Designing a nanobody against TusB

The target is TusB, a subunit of a sulfurtransferase complex from Gammaproteobacteria. The binder is a 120-residue nanobody.

Target sequence: MDNATLHLVQQSASASSALRDCLASCQPADPIVLMHDAVYAALYKPADNEFYALRPDLEERGLLDRIDKAIHVIDYPDLVALSDRYRHNLSWF

Starting binder sequence: QVQLQESGGGLVQAGGSLRLSCAASGSTSSILIMGWYRQAPGKEREFVAGISSRGSTSYADSVKGRFTISRDNDTVYLQMNSLKPEDTAVYYCAALRTLSGSSGYTKVYWGQGTQVTVSS

Modelled complex:
């Protein structure tokens, strides 16, 4: 069981403050998952945290070939595994 | 709390079809994704298919083109066509849910499983 917090961000920076608030409150060891329109942040890496972006959301938006290479592309089973791995999970939307 | 109930399993000849259902009940409004996993005797449980609250889907390579996941409200379906003996397994429904509002706690729920047996 990992003591870091897993953060799930579900809105783009243009649509809400979700990503900004997440980054202001997270610890350096906290992993961040980009979902839905938040996957547009995968075009660049806004912080040194481990970033994950969902493949289905990237594919629907035509982003899969354009993401920052440091960002991990994951599918739903990986998200389930991450959610089980971390004791604390926060959703930002 | 979320409860998941699978149904639709059974015995079918190779090349045949089955449709699995998973009904979610309880606190279902915050479900982010639902999906199907399967476990054959002596093997690790493996992902089969998933669907998000917004309808995006994903499939394991071994089932692409043969299986279709779909959703109607809080019930998720897995249409399984062109079944092969290697599809024989217990199929489990799973749901990933946040437990509170905008800044929430996330949890995974599992069903009890339904047996699918494909005879040659």
């Amino acid at each position: 069981m990992d003591n870091a917090t897993l953060h799930l961000v579900q809105q783009s920076a243009s649509a809400s403050s979700a990503l900004r608030d997440c980054l202001a409150s997270c610890q350096p060891a906290d992993p961040i998952v980009l979902m839905h329109d938040a996957v547009y942040a995968a075009l660049y890496k806004p912080a040194d945290n481990e970033f994950y972006a969902l493949r289905p959301d990237l594919e629907e938006r035509g982003l899969l070939d354009r993401i920052d290479k440091a960002i991990h592309v994951i599918d739903y089973p990986d998200l389930v595994a991450l959610s089980d791995r971390y004791r604390h999970n926060l959703s930002w939307f | 709390q979320v409860q998941l109930q699978e149904s639709g399993g059974g015995l079918v000849q190779a090349g045949g079809s089955l449709r699995l259902s998973c009904a979610a009940s309880g606190s279902t409004s915050s479900i982010l994704i639902m999906g199907w996993y399967r476990q054959a005797p002596g093997k690790e449980r493996e992902f089969v298919a998933g669907i998000s609250s917004r309808g995006s889907t994903s499939y394991a390579d071994s089932v692409k083109g043969r299986f279709t996941i779909s959703r109607d409200n809080d019930t998720v379906y897995l249409q399984m066509n062109s079944l092969k003996p290697e599809d024989t397994a217990v199929y489990y429904c799973a749901a990933l849910r946040t437990l509170s509002g905008s800044s929430g706690y996330t949890k995974v729920y599992w069903g009890q499983g339904t047996q699918v047996t494909v005879s040659s």

The site spans helices, loops and a strand near the target's C-terminus. At the start, binder I33, Y37, F47 and S58 gather around target Y76 and P77, while CDR3 runs along target N89 to S91. Numbering is sequential along each chain and follows no antibody scheme.

All structures and effects here come from computational prediction, not measurement. Each design alters the working design, meaning the best so far, which at first is the starting sequence.

Is predicted binding preserved in the G50→L/V108→T design? Yes, essentially preserved. In CDR2, L50 reaches target Y76 and P77, and in CDR3, T108 keeps its contact with target V80 while adding hydrogen bonds to S83 and D84. Binder Y37 and F47 lose some packing, which may offset the gains. The working design stays as it is.

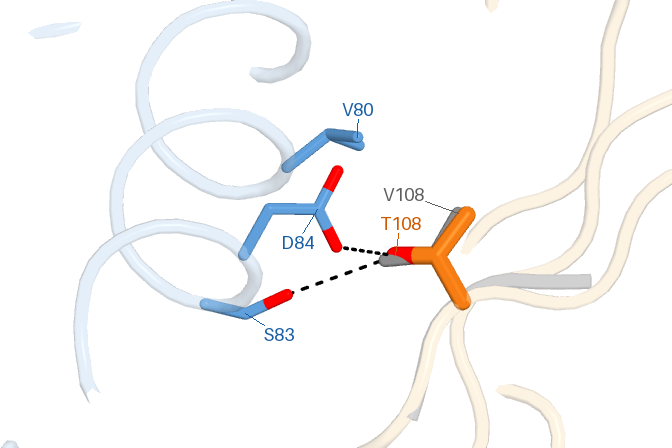
V108→T, with the old side chain in gray, the new in orange, and target V80, S83 and D84 in blue. In every panel, a dashed line is a polar contact in that particular model; a bond that most other predictions lack is treated as absent in the text.

Does S56→Y/S58→K cost us any predicted binding? Yes, a great deal. These CDR2 serines hydrogen-bond to target E60 and D75 respectively, and both contact Y76. With them replaced, the binder cannot be placed reliably, perhaps because the larger side chains crowd this patch. Neither is kept.

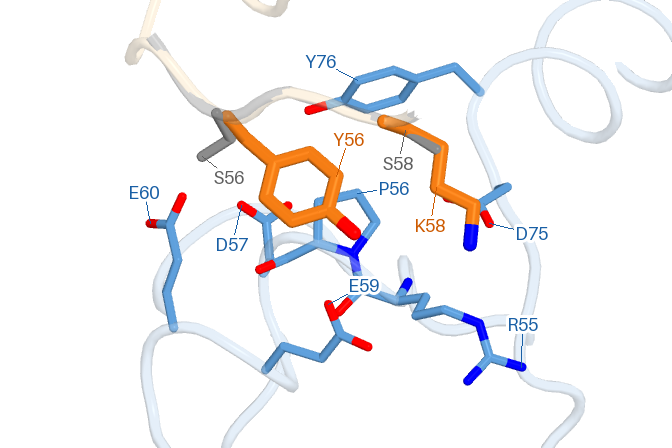
S56→Y/S58→K laid onto the earlier pose, near target E60, D75 and Y76.

Does S52→Y/G104→R disrupt the modelled association with the target? Yes, severely, and the pair is dropped. S52 in CDR2 only grazes target Y76, while G104 in CDR3 pairs its backbone with target L90 and S91. No dependable pose remains. Arginine may hinder that pairing, or tyrosine may not fit.

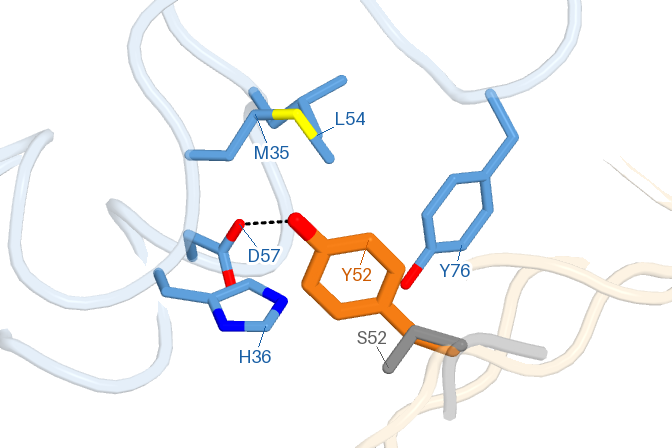
S52→Y beside target M35, H36, D57 and Y76.

Does S56→A/V108→T improve predicted binding? Yes. A56 gives up the hydrogen bond to target E60, rests against target P56 and keeps its backbone bond to Y76. T108 lies against target V80, as valine does. A methyl group plausibly suits the nonpolar proline ring, though neither change is tested alone. Both enter the working design.

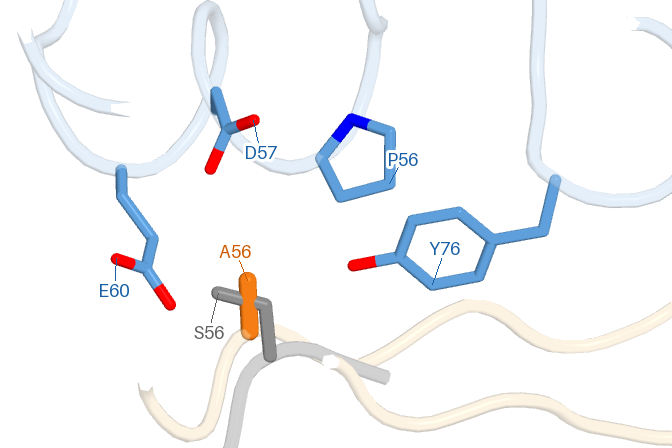
S56→A beside target P56, E60 and Y76.

True or false: G101→N/S103→P is predicted to outperform the working design. True, by a wide margin. In CDR3, S103 only brushes target L90, whereas P103 sits against target W92. Position 101 stays peripheral, but binder S102 now contacts target F93 and bonds to its backbone, and T106 pairs backbones with target N89. A56 and T108 lose some packing. Proline favors aromatic neighbors and may steady the loop, although asparagine could contribute too. Both are carried forward.

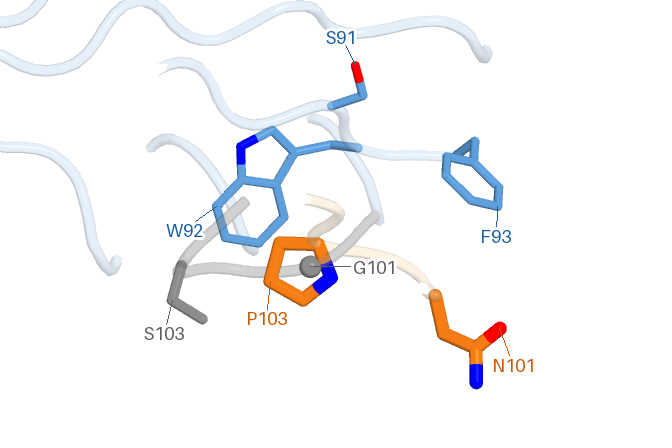
G101→N/S103→P near target S91, W92 and F93, with the old binder laid onto the new pose.

Is predicted binding preserved with I33→T/S58→T? No, it is greatly reduced. I33 in CDR1 covers target M35 and Y76, and S58 bonds to target D75. The new design has no trustworthy pose and is set aside. Threonine may offer too little nonpolar surface at 33, or an awkward branch at 58.

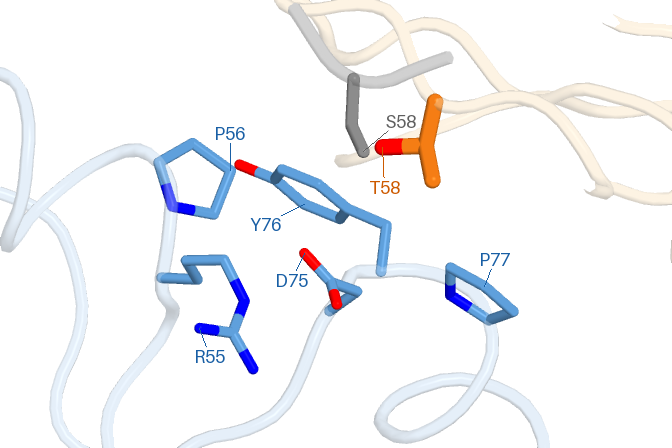
S58→T beside target D75, Y76 and P77.

Does T57→E cost anything in predicted binding? No cost; it holds. Either residue at this CDR2 position only skims target P56 and Y76, so the added charge probably has little to act on. The working design keeps T57.

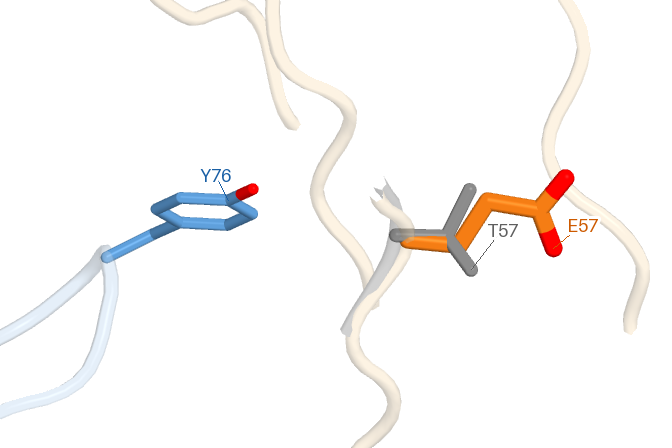
T57→E near target Y76.

Does R54→S/T106→I disrupt the computed association? No, it is about the same. Shortening R54 in CDR2 removes its packing against target H36. Lacking a hydroxyl, I106 loses the hydrogen bond to target S91, but stays against N89 and reaches S83. Gains and losses seem to cancel, and neither change is adopted.

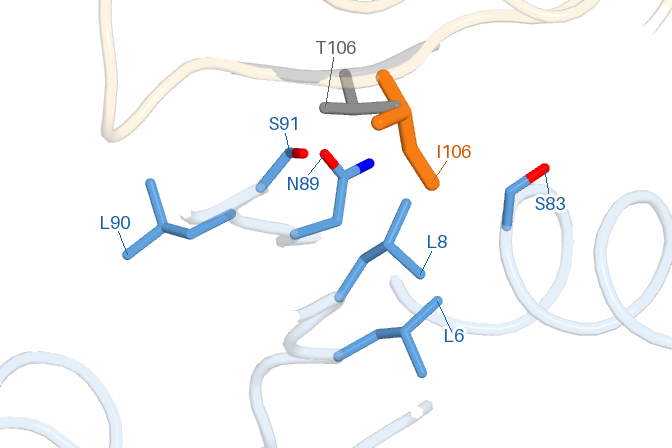
T106→I among target S83, N89 and S91.

Does S52→D/A56→S improve predicted binding? No, it is roughly neutral. Both new side chains add hydrogen bonds to target Y76, but D52 sits near the likewise negative target D57. Repulsion may absorb any benefit, and the working design stands.

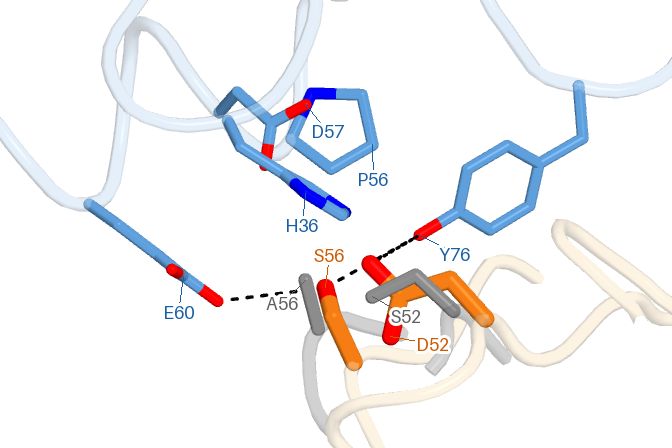
S52→D/A56→S beside target P56, D57 and Y76.

True or false: S100→H/Y105→F would beat the working design in modelled binding. False, it falls far short and is discarded. H100 loses serine's faint contact with target F93, while F105 settles against target L90, which tyrosine only brushes. Binder T106 loses its backbone pairing with target N89, and T108 a hydrogen bond it has by now formed with target S83. This suggests a shift in CDR3, though the contacts do not fully explain so large a drop.

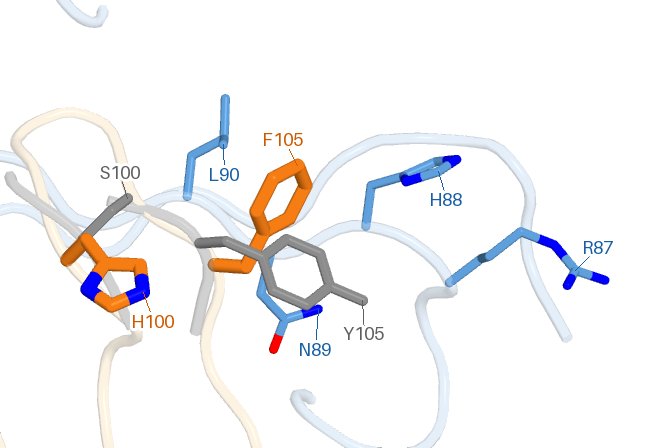
S100→H/Y105→F with target R87, H88, N89 and L90.

Is predicted binding preserved in the S102→Y/T106→N design? Yes, essentially unchanged. Y102 trades the bond to the backbone of target F93 for one to target D21, and lies against both W92 and F93. N106, polar like threonine, reproduces its contacts with target N89 and S91. With no clear gain, neither is kept.

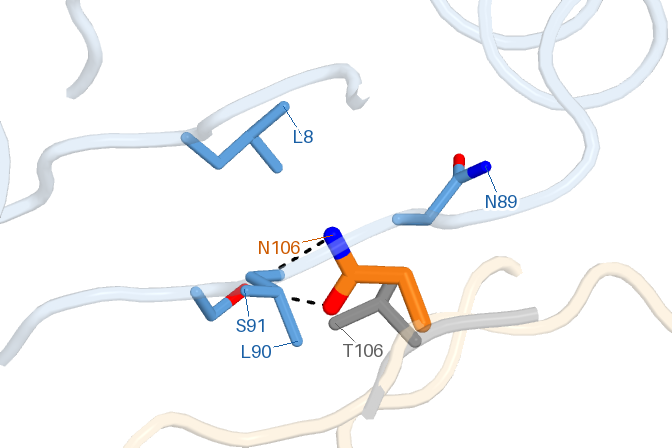
T106→N beside target N89, L90 and S91.

Does N101→R/P103→I cost us predicted binding? Yes, much is lost. I103 contacts target H88 and L90 instead of W92. Binder S102 lets go of target F93, although R101 now bonds to that backbone. The loop appears to rearrange, possibly for want of proline's rigidity, and the pair is dropped.

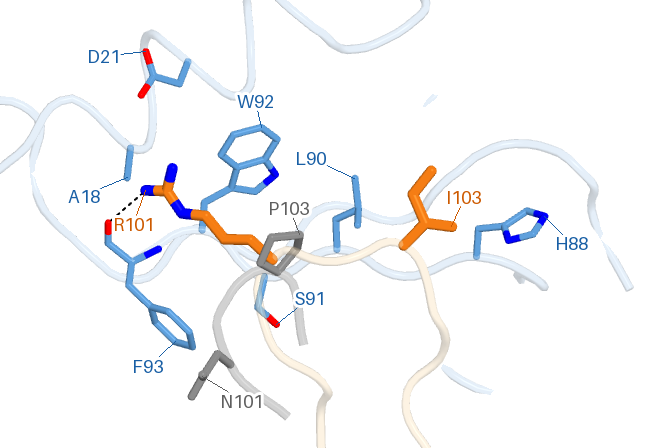
N101→R/P103→I near target H88, L90, W92 and F93, with the old binder laid onto the new pose.

Does R97→G disrupt the modelled association? No, it promotes it. Neither residue at this early CDR3 position makes lasting contact with the target, so contacts do not explain the gain. Glycine may let the loop settle more easily. The change joins the working design.

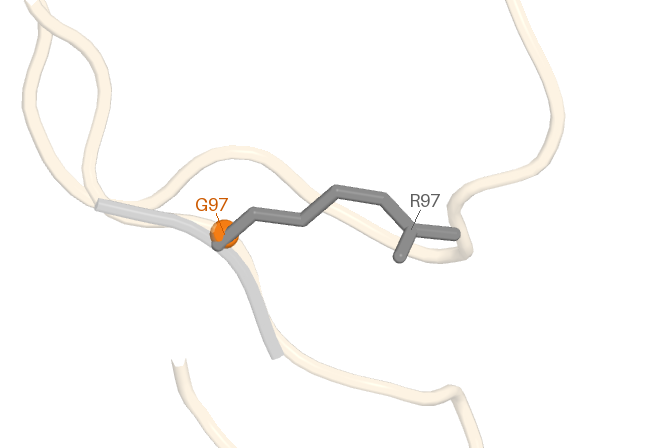
R97→G, with no target residue close enough to draw.

Does G50→R/S53→F improve predicted binding? No, it makes it far worse. The original small CDR2 residues lightly touch target Y76 and H36 respectively, and their replacements leave the binder's placement uncertain. Excess bulk or a buried charge could be responsible. Neither is retained.

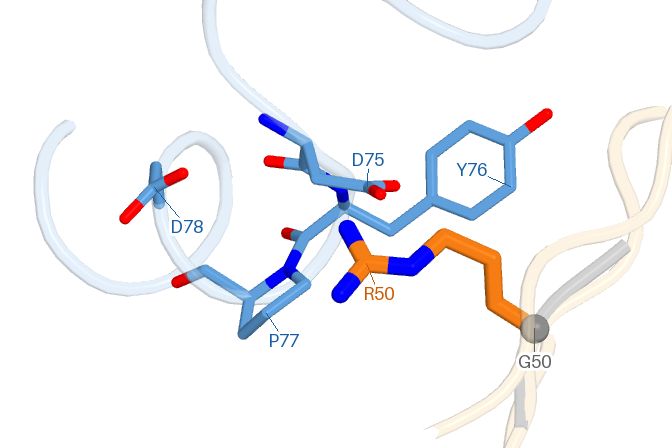
G50→R laid onto the earlier pose, near target D75, Y76, P77 and D78.

True or false: G50→L alone would outperform the working design in predicted binding. False, the two tie. Leucine again adds packing against target Y76 and P77, while binder F47 loses the first and Y37 the second. It seems to replace existing contacts, so G50 stays.

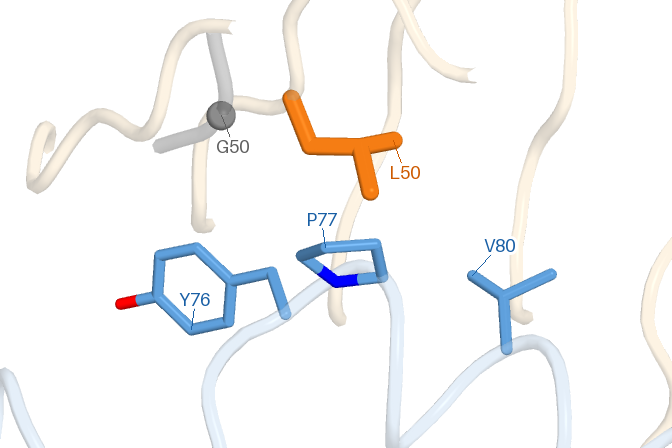
G50→L beside target Y76, P77 and V80.

Is computed binding preserved with S100→Y/Y105→S? Yes, essentially preserved. Before and after, position 100 only grazes target F93, and position 105 target N89 and L90. Neither original side chain appears essential, so the earlier drop at these positions probably reflects the particular replacements. The working design is unchanged.

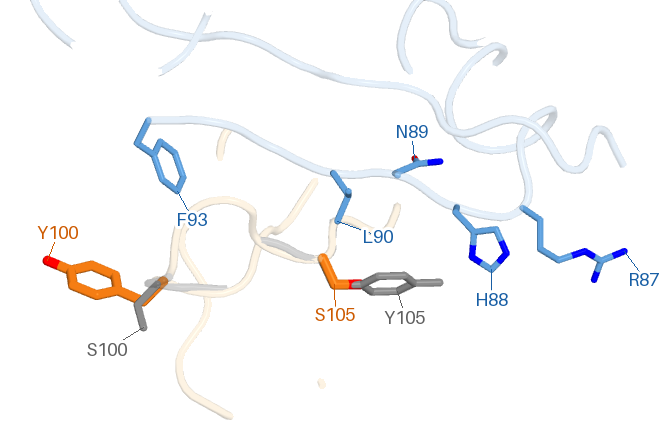
S100→Y/Y105→S near target N89, L90 and F93.

Does R54→Q/T98→Y cost anything in predicted binding? Yes, the loss is large. Q54 stays against target H36 and adds a hydrogen bond, and Y98 in CDR3 presses on target S91 and F93, which threonine scarcely reaches. However, binder T106 switches a hydrogen bond from target S91 to N89, and T108 loses its bond to target S83. The bulky ring may displace the loop, but the two changes are not separated. Both are rejected.

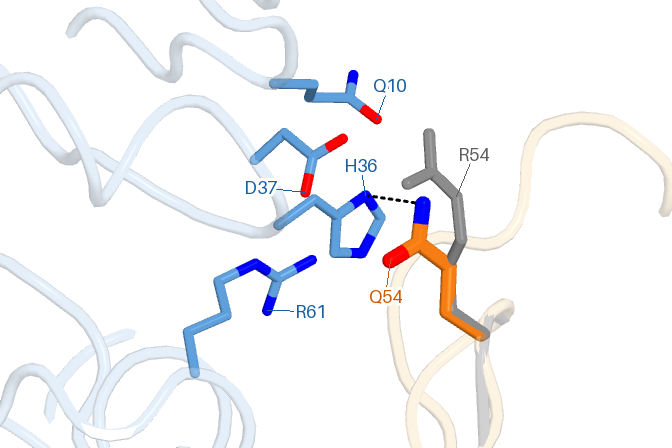
R54→Q among target Q10, H36, D37 and R61.

The best design overall carries S56→A/R97→G/G101→N/S103→P/V108→T. It is predicted to bind far better than the start, and its interface is modelled with confidence.

Final binder sequence: QVQLQESGGGLVQAGGSLRLSCAASGSTSSILIMGWYRQAPGKEREFVAGISSRGATSYADSVKGRFTISRDNDTVYLQMNSLKPEDTAVYYCAALGTLSNSPGYTKTYWGQGTQVTVSS

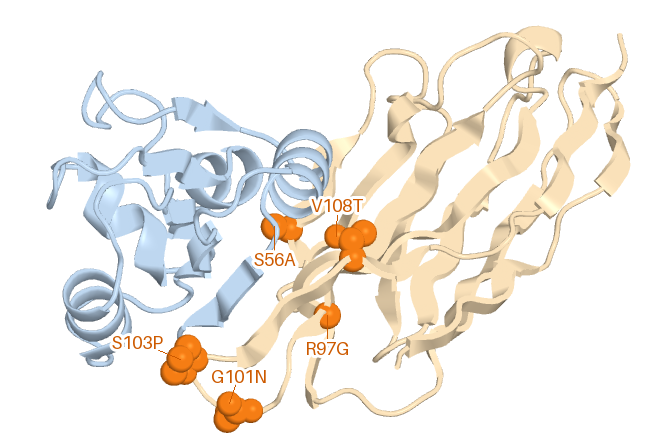
The final complex, with the target in pale blue, the binder in pale orange and side chains that differ from the start as orange spheres.

What does TusB want from a binder? The predictions favor two contact patches. Around target M35, Y76 and P77, they favor nonpolar and aromatic side chains at binder L32, I33, Y37 and F47, with L96 against target L79. Small CDR2 residues complete this patch, with A56 beside target P56 and S58 bonding to target D75.

Along target N89 to F93, they favor a CDR3 that pairs backbones through G104 and T106, sets P103 against target W92 and reaches target F93 from position 102. Nearby, T108 offers a hydroxyl to target S83, and glycine at 97 helps without a steady contact of its own. Binder positions 57 and 106 tolerate some variety.

The predictions argue against bulky pairs at binder 56 and 58, 50 and 53, or 52 and 104, against threonines at both 33 and 58, and against changes that unsettle CDR3 along the strand. Added contacts tend to bring no predicted benefit when they displace existing ones.